The target was a transcriptional regulator from Corynebacterium.

Target sequence: MKPKIIDAESGRELWTAIECAEFSGTARGTFTSYAGRGRAPKPVAKLHGLTLWDSQTIEEWVDDRAAGNKGLINSEETVAVAN

Starting antibody Fv, with VH and VL each numbered sequentially: VH: EVQLVESGGGLVQPGGSLRLSCAASGFTIKYNEMNWVRQAPGKGLEWVGEILNVVGVITTHYAESVKGRFTISRDDSKNSLYLQMNSLKTEDTAVYYCARLNIGPGGRSPGENGLDPWGQGTTVTVSS VL: DIVMTQTPLSLSVTPGQPASISCKSSQSFDKEDDGPYINWVLQKPGQSPQRLIYEFSKRASGVPDRFSGSGSGTDFTLKISRVEAEDVGVYYCMQTLGPPTFGQGTKLEIK

Predicted starting complex, target first:
């Protein structure tokens, strides 16, 4: 059983801090600290006290940081270097 | 080659202003956390401030000692970082470095984390 | 702000002997979080700072294996197993969990 949280209006998957941390490869405390200090995307909802992020925004955030780390130059090269 | 080059340092009187520039090559600053760090003569490293972009949201933070007087900005079209320093004090005398802070998403990034590269530094002297 | 406190502030070492530098933080990092935030930086005489250790224990490219980092919680250590003349300079610990902050620096000299 692998439950998912979905925004009923958009159909977008929403993630808890644990899922965000797993996707980004950080500890949950790390991700929470990043979010609280503005280094990670802001949450988009709460459900019964559970803070939720847009999964697509988290994916974009991770991709942006990976691209910056690889030293992409002048953006004329569009080939991503896989991890 | 990944490189940062600072410029714009010089001699200025207390109360004056100065703008430092940091030109990046070999990487794109748009999605990186960029930092200013200074070192007073004979002293240690002191973080000055940062600028970062989180999915289109620009955020800056400053050390308390410079808050309200210094402003970090960037020009993504020129791949350059700036430090505007106003109301300068003698204690602002230092070598100013720009540095990229790599904080990749854990094991998903092949890059090495930490402050790398550092520029060569530009000297600011505040003296009457 | 997270305060980083280094000891000692000055260290004079006979070539070939070990050296150890301690860094204590004002905020505890749990063990899984320590990797991405604790860094060591070396500033050799007349040079810009350079990354030495990242993720508390990982050597940057080009750093000799005589350098090692360890620690957890609030306590982190940089060790040099055999000091060489090229190791002289000032060593800084730093954290990147919050707005970056540096220790006071430890000046390493050859005795």
């Amino acid at each position: 059983m692998k439950p998912k949280i979905i925004d009923a209006e958009s159909g977008r998957e929403l993630w808890t801090a644990i899922e965000c941390a797993e996707f980004s490869g950080t500890a949950r405390g790390t991700f929470t600290s990043y979010a609280g200090r503005g280094r990670a995307p802001k949450p988009v909802a709460k459900l019964h006290g559970l803070t939720l992020w847009d999964s697509q925004t988290i994916e974009e955030w991770v991709d942006d940081r990976a691209a910056g780390n690889k030293g992409l130059i002048n953006s004329e090269e569009t080939v991503a270097v896989a991890n | 080659e990944v490189q940062l080059v600072e410029s714009g340092g010089g001699l200025v009187q207390p109360g004056g202003s100065l703008r430092l520039s940091c030109a990046a090559s070999g990487f794109t600053i748009k999605y990186n956390e960029m930092n200013w760090v200074r070192q007073a003569p004979g002293k240690g490293l002191e973080w000055v401030g940062e600028i970062l972009n989180v999915v289109g949201v620009i955020t800056t933070h400053y050390a308390e000692s410079v808050k309200g007087r210094f402003t970090i900005s960037r020009d993504d079209s020129k791949n350059s970082l700036y430090l505007q320093m106003n109301s300068l004090k003698t204690e602002d005398t230092a070598v100013y470095y720009c540095a990229r802070l790599n904080i990749g998403p854990g094991g998903r990034s092949p890059g090495e984390n930490g402050l790398d590269p550092w520029g060569q530094g530009t000297t600011v002297t505040v003296s009457s | 702000d997270i305060v980083m406190t280094q000891t000692p502030l000055s260290l004079s070492v006979t070539p070939g002997q070990p050296a150890s530098i301690s860094c204590k933080s004002s905020q505890s990092f749990d063990k899984e979080d320590d990797g991405p935030y604790i860094n060591w930086v070396l500033q050799k005489p007349g040079q810009s700072p350079q990354r030495l250790i990242y993720e508390f224990s990982k050597r940057a490219s080009g750093v000799p294996d005589r350098f090692s980092g360890s620690g957890s919680g609030t306590d982190f250590t940089l060790k040099i197993s055999r000091v060489e003349a090229e190791d002289v300079g000032v060593y800084y610990c730093m954290q990147t969990l919050g707005p970056p902050t540096f220790g006071q620096g430890t000046k390493l000299e050859i005795k």

All structures and binding outcomes described here are computed predictions, with no measurements behind them.

The first candidate carried VH Y31→E in CDR-H1, and predicted affinity fell sharply. The tyrosine had rested against target D64, whereas the glutamate variant could not be placed with confidence. Losing an aromatic surface and bringing a negative charge near an aspartate were both plausible causes.

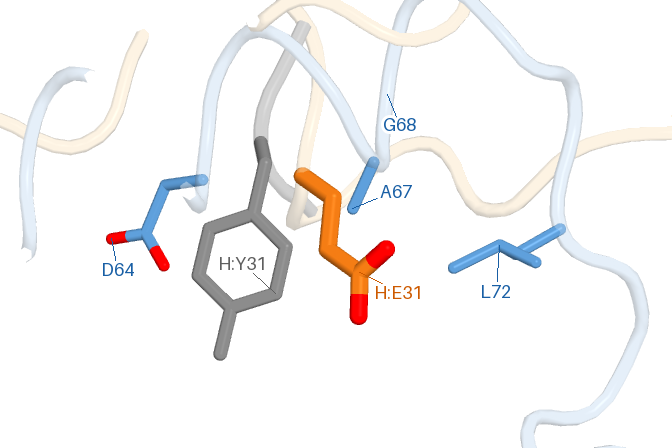
VH Y31→E is laid onto the earlier design's pose, with the old side chain gray, the new one orange and target D64, A67, G68 and L72 blue. These views use one predicted model apiece and draw its polar contacts as dashes; the text follows the consensus of the predictions, so the two can differ.

A candidate combining VH E33→D in CDR-H1, VH V54→T in CDR-H2 and VH G106→S in CDR-H3 was predicted to bind better and became the best design so far. Threonine resembles valine in shape but has a hydroxyl, and VH T54 stayed against target A40 and P41 while adding a hydrogen bond to the backbone of target G38. The shorter VH D33 kept the salt bridge to target R39 but lost that to R65. VH S106 only grazed target S24 and G25, where the glycine had made a backbone hydrogen bond with S24. The pose also shifted, and no single replacement could be credited.

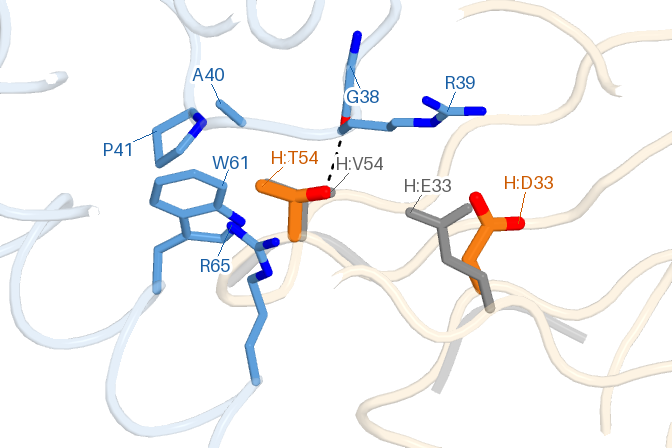
VH V54→T and VH E33→D are shown with target G38, R39, A40, P41 and R65.

With VH G107→R in CDR-H3, predicted affinity rose, and the replacement was kept. The glycine had had no stable contact, and the arginine merely brushed target S24. Elsewhere, VH D33 formed a salt bridge with target R65 and VH T54 settled against target R39, while VH L52 and VL G98 lost contacts with target G38 and R39, respectively. The benefit may therefore have been indirect, perhaps through a change in loop shape.

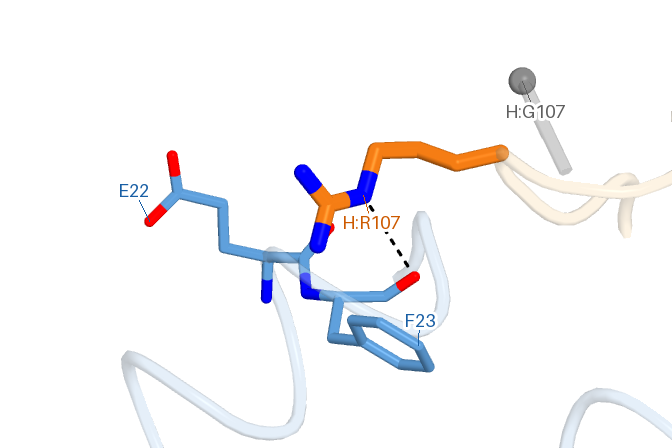
VH G107→R is shown with target E22 and F23.

VH G104→H, in the same loop, left predicted affinity about where it was and was not adopted. Unlike the glycine, the histidine reached target S24 and N69, but apparently too lightly to matter.

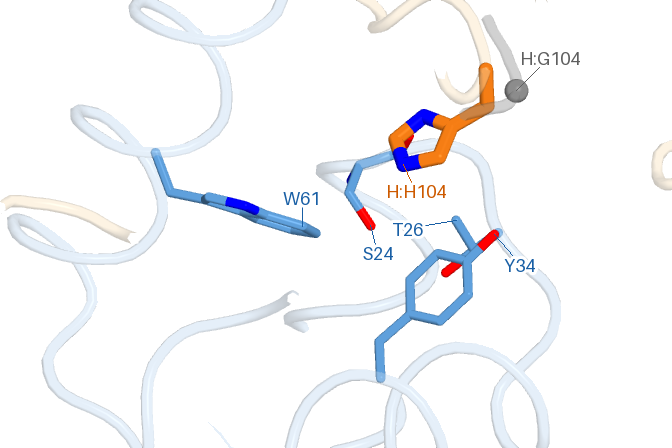
VH G104→H appears with target S24, T26, Y34 and W61.

The candidate with VH P105→L, also in CDR-H3, came out ahead in the prediction and became the best design so far. The proline had by then only skimmed target S24 and G25, whereas the leucine nestled against target S24, W61, V62 and R65. A tryptophan ring, a valine and the aliphatic stem of an arginine offer a largely nonpolar surface, which the longer, branched side chain probably covered better. Nearby, the backbone of VH I103 gained a hydrogen bond to target N69 and VH S109 engaged target R65, although VL D33 lost its hydrogen bond to target T30.

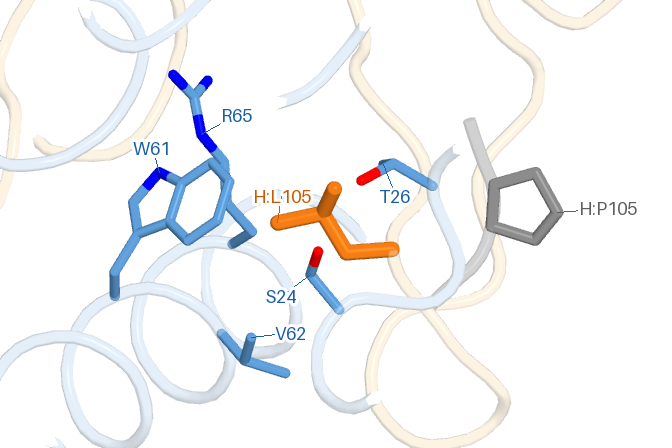
VH P105→L is shown among target S24, W61, V62 and R65.

Further along CDR-H3, VH P110→G came out about level in the prediction and was set aside. The proline's faint contact with target N69 disappeared, as did the hydrogen bonds from VH S109 to the backbone of target R65 and A66. Those bonds seemed to contribute little.

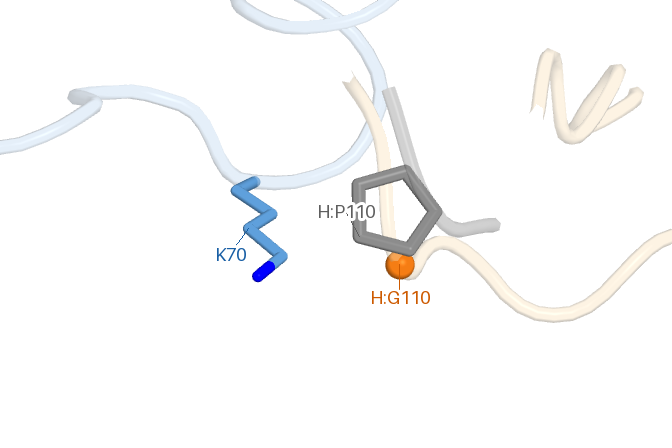
VH P110→G is shown with target K70.

A candidate bearing VL L97→R in CDR-L3 was about as likely to bind, by the model, as the best design so far, which stayed in place. Both residues hydrogen-bonded to target R39 through their backbone, an interaction that need not depend on the side chain.

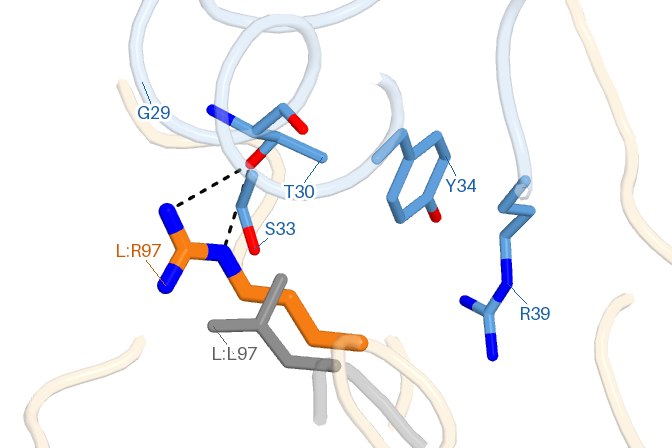
VL L97→R appears with target G29, T30, S33, Y34 and R39.

With VH L105→Q in CDR-H3, the candidate was expected to be a much weaker binder, so the leucine stayed. Glutamine retained contact with target W61 but gave up the packing against S24, V62 and R65. VH S109 also let go of target R65, and VH H61 lost its hydrogen bond to target R37. New contacts from VH Y31 and VH L52 did not compensate. Since glutamine is close to leucine in size, the result suggested that this patch needed a nonpolar side chain as well as bulk.

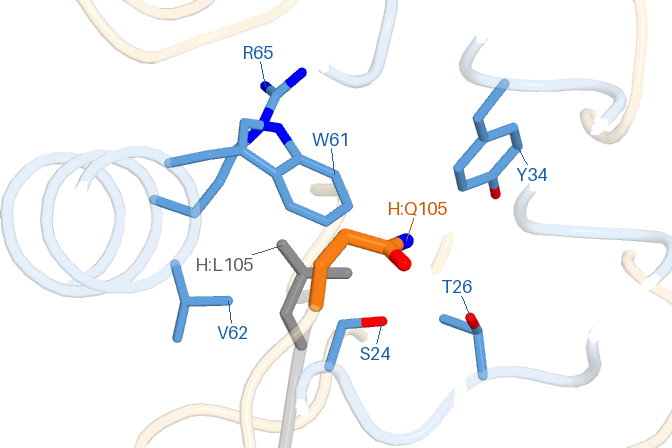
VH L105→Q is shown among target S24, W61, V62 and R65.

VH N53→Y in CDR-H2 made no appreciable difference to predicted affinity and was not retained. The asparagine had made no lasting contact, and the tyrosine reached only the edges of target D64 and R65. Hydrogen bonds gained from VL D33 to target T30 and from VL L97 to target R37 brought no evident advantage.

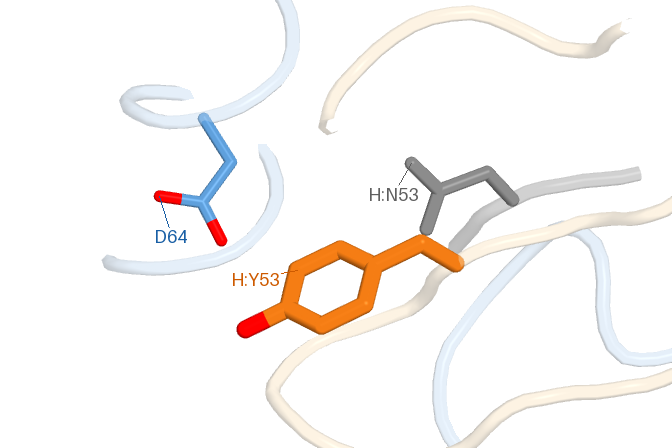
VH N53→Y is shown with target D64.

VH G104→H was tried again, now beside VH L105 in CDR-H3, and this candidate was predicted to bind about as well as the best design so far. Glycine and histidine alike just brushed target N69. VH E50 gained a salt bridge with target R39, while VH S109 lost contacts with target R65 and A66. The glycine was kept.

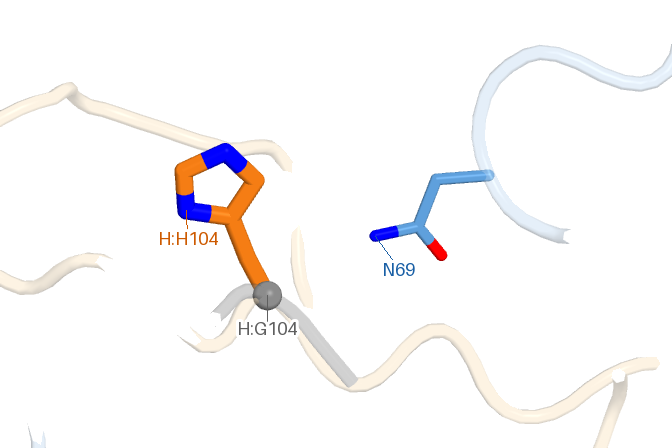
VH G104→H is shown with target N69.

After VL P100→I in CDR-L3, predicted affinity was essentially unchanged, and the proline stayed. Neither residue held a stable contact with the target, which probably explained the tolerance. Contacts gained by VH N102 with target L72 and by VL L97 with target R37 had no apparent effect.

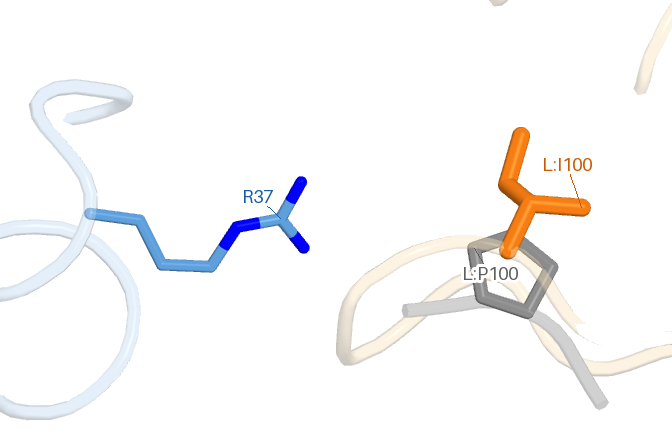
VL P100→I appears with target R37.

The candidate with VH V55→I in CDR-H2 was predicted to bind worse and was dropped. Valine lay against target T57, E60 and W61 along a helix, and isoleucine kept these contacts while also reaching target D64. The contacts alone did not explain the loss, though the larger side chain may have crowded an already close fit.

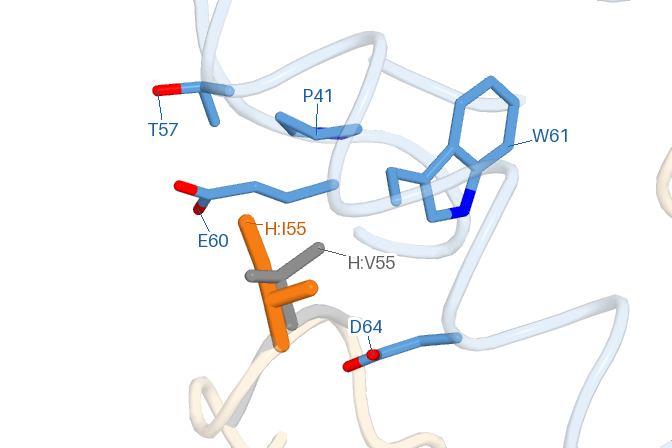
VH V55→I is shown with target T57, E60, W61 and D64.

Together, VH L52→I in CDR-H2, VL K31→E in CDR-L1 and VL L97→R in CDR-L3 came out about even in the prediction, and none was carried forward. VH I52 lay against target R39 as the leucine had, and VL position 31 had no stable contact with either charge. VL R97 kept the backbone bond to target R39 and added a hydrogen bond to the backbone of target G29, while VH S109 lost its hold on target R65. The replacements may have been individually neutral or may have offset one another.

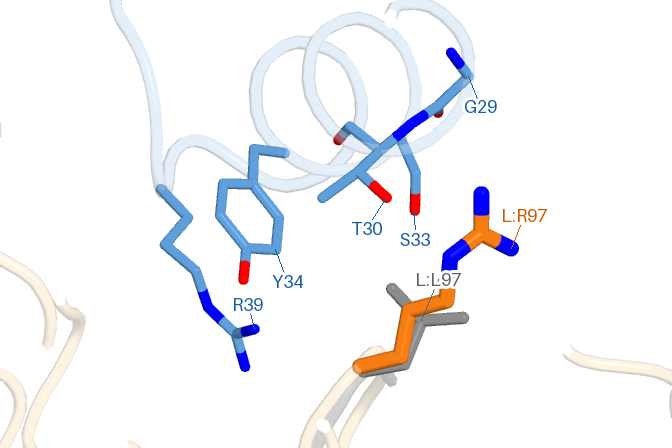
VL L97→R is shown with target G29, T30, S33, Y34 and R39.

When VH T54→V restored the starting residue in CDR-H2, predicted affinity fell, so the threonine was retained. Valine still covered target R39, A40 and P41 and even reached W61, but the hydrogen bonds to the backbone of target G38 and R39 were gone. Bonds from VH I103 to target N69 and from VH S109 to target R65 and N69 were lost too. This candidate isolated one member of the earlier combined change and suggested that the hydroxyl was worth more here than extra nonpolar contact.

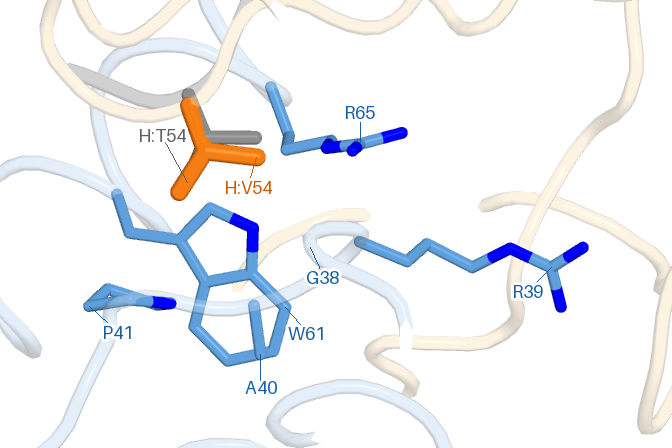
VH T54→V is shown with target G38, R39, A40, P41 and W61.

A candidate joining VH I29→F in CDR-H1, VH T54→V in CDR-H2 and VL Y37→L in CDR-L1 was less likely to bind, by the model, and was discarded. VH position 29 had no stable target contact before or after. VL Y37 had leaned on target T30, whereas the leucine only grazed target T30 and Y34. VH V54 again lacked the threonine's hydrogen bonds, and VH D33 lost its salt bridge with target R39. The valine could have accounted for the decline, but the other replacements were not tested alone.

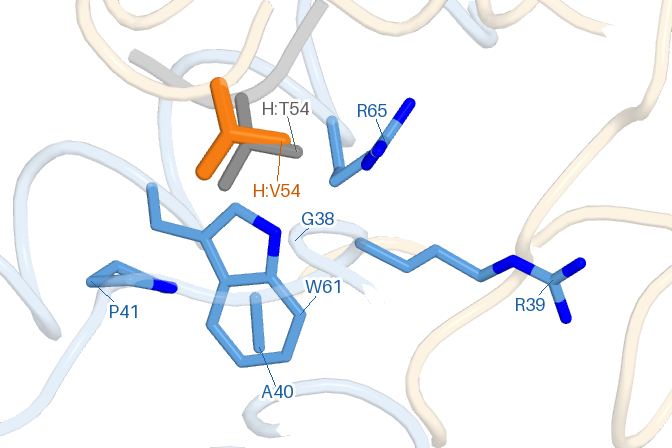
VH T54→V appears among target G38, R39, A40, P41, W61 and R65.

With VH Y31→D in CDR-H1, the candidate came out far behind in the prediction, and the tyrosine stayed. Its ring had lain against target D64 and A67, while the aspartate made only glancing contact with target D64 and G68. VH S106 also traded its backbone bond with target S24 for a hydrogen bond to target G25. As with glutamate at VH position 31, the likely trouble was lost packing together with an acid placed near target D64.

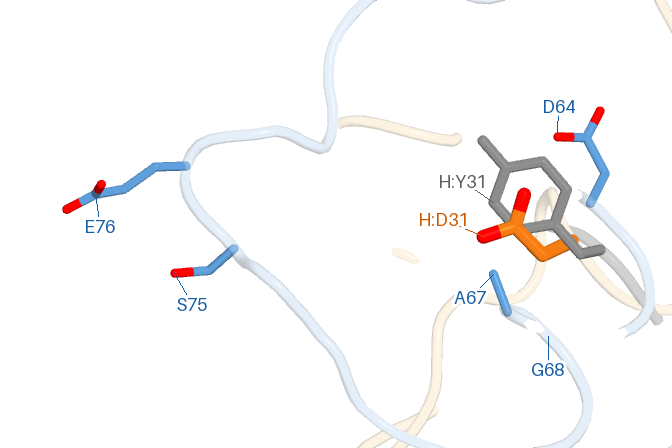
VH Y31→D is shown with target D64, A67 and G68.

The combination of VH P110→G in CDR-H3, VL Y37→L in CDR-L1 and VL T96→D in CDR-L3 was expected to be about as strong a binder as the best design so far and was not taken up. VH G110 lost the proline's slight contact with target N69, VL L37 rested on target Y34 instead of T30, and VL D96 preserved the backbone hydrogen bond to target R39. VH R107 gained contacts with target F23, while VH I103 lost those with target R39 and N69. Such gains and losses may have balanced.

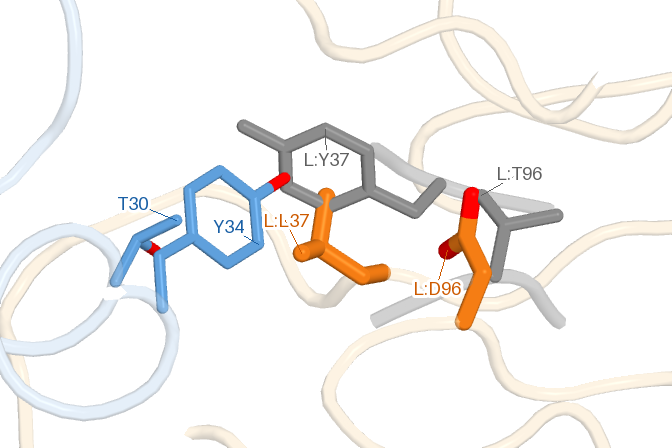
VL Y37→L and VL T96→D are shown with target T30 and Y34.

The best design overall carried E33→D, V54→T, P105→L, G106→S and G107→R, all in VH. It was predicted to bind far better than the starting antibody, and its interface was modelled with confidence.

Final sequence: VH: EVQLVESGGGLVQPGGSLRLSCAASGFTIKYNDMNWVRQAPGKGLEWVGEILNTVGVITTHYAESVKGRFTISRDDSKNSLYLQMNSLKTEDTAVYYCARLNIGLSRRSPGENGLDPWGQGTTVTVSS VL: DIVMTQTPLSLSVTPGQPASISCKSSQSFDKEDDGPYINWVLQKPGQSPQRLIYEFSKRASGVPDRFSGSGSGTDFTLKISRVEAEDVGVYYCMQTLGPPTFGQGTKLEIK

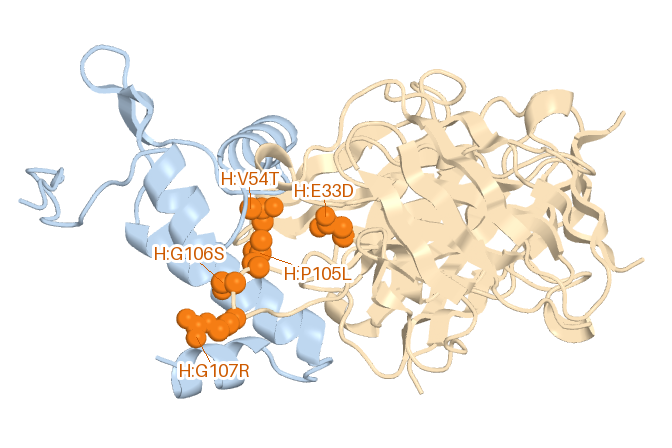
The whole final complex is shown with the target pale blue, the binder pale orange and the side chains that differ from the start as orange spheres.

Against this target, the predictions favored a binder that relied mainly on VH. They preferred a nonpolar leucine at VH 105, against target S24, W61, V62 and R65, and a threonine at VH 54, able both to pack and to hydrogen-bond to the backbone of target G38 and R39. They also favored keeping the aromatic tyrosine at VH 31, over target D64 and A67, and the compact valine at VH 55, against target T57, E60 and W61. Arginine was preferred to glycine at VH 107, for reasons the contacts left uncertain.

Target arginines organized much of the remaining modelled interface. VH D33 paired with target R39 and R65, and VH E50 with target R37, which suggested that acids suited those sites, although neither acid, nor VH S106, was tested on its own. VL positions 96 and 97 bonded to target R39 through their backbones and tolerated the side chains tried.

The replacements to avoid, by these predictions, were an acid at VH 31, a polar glutamine at VH 105, a valine in place of the hydroxyl-bearing threonine at VH 54, and the bulkier isoleucine at VH 55. Larger side chains that scarcely reached the target, as at VH 53 and VH 104, brought no predicted gain.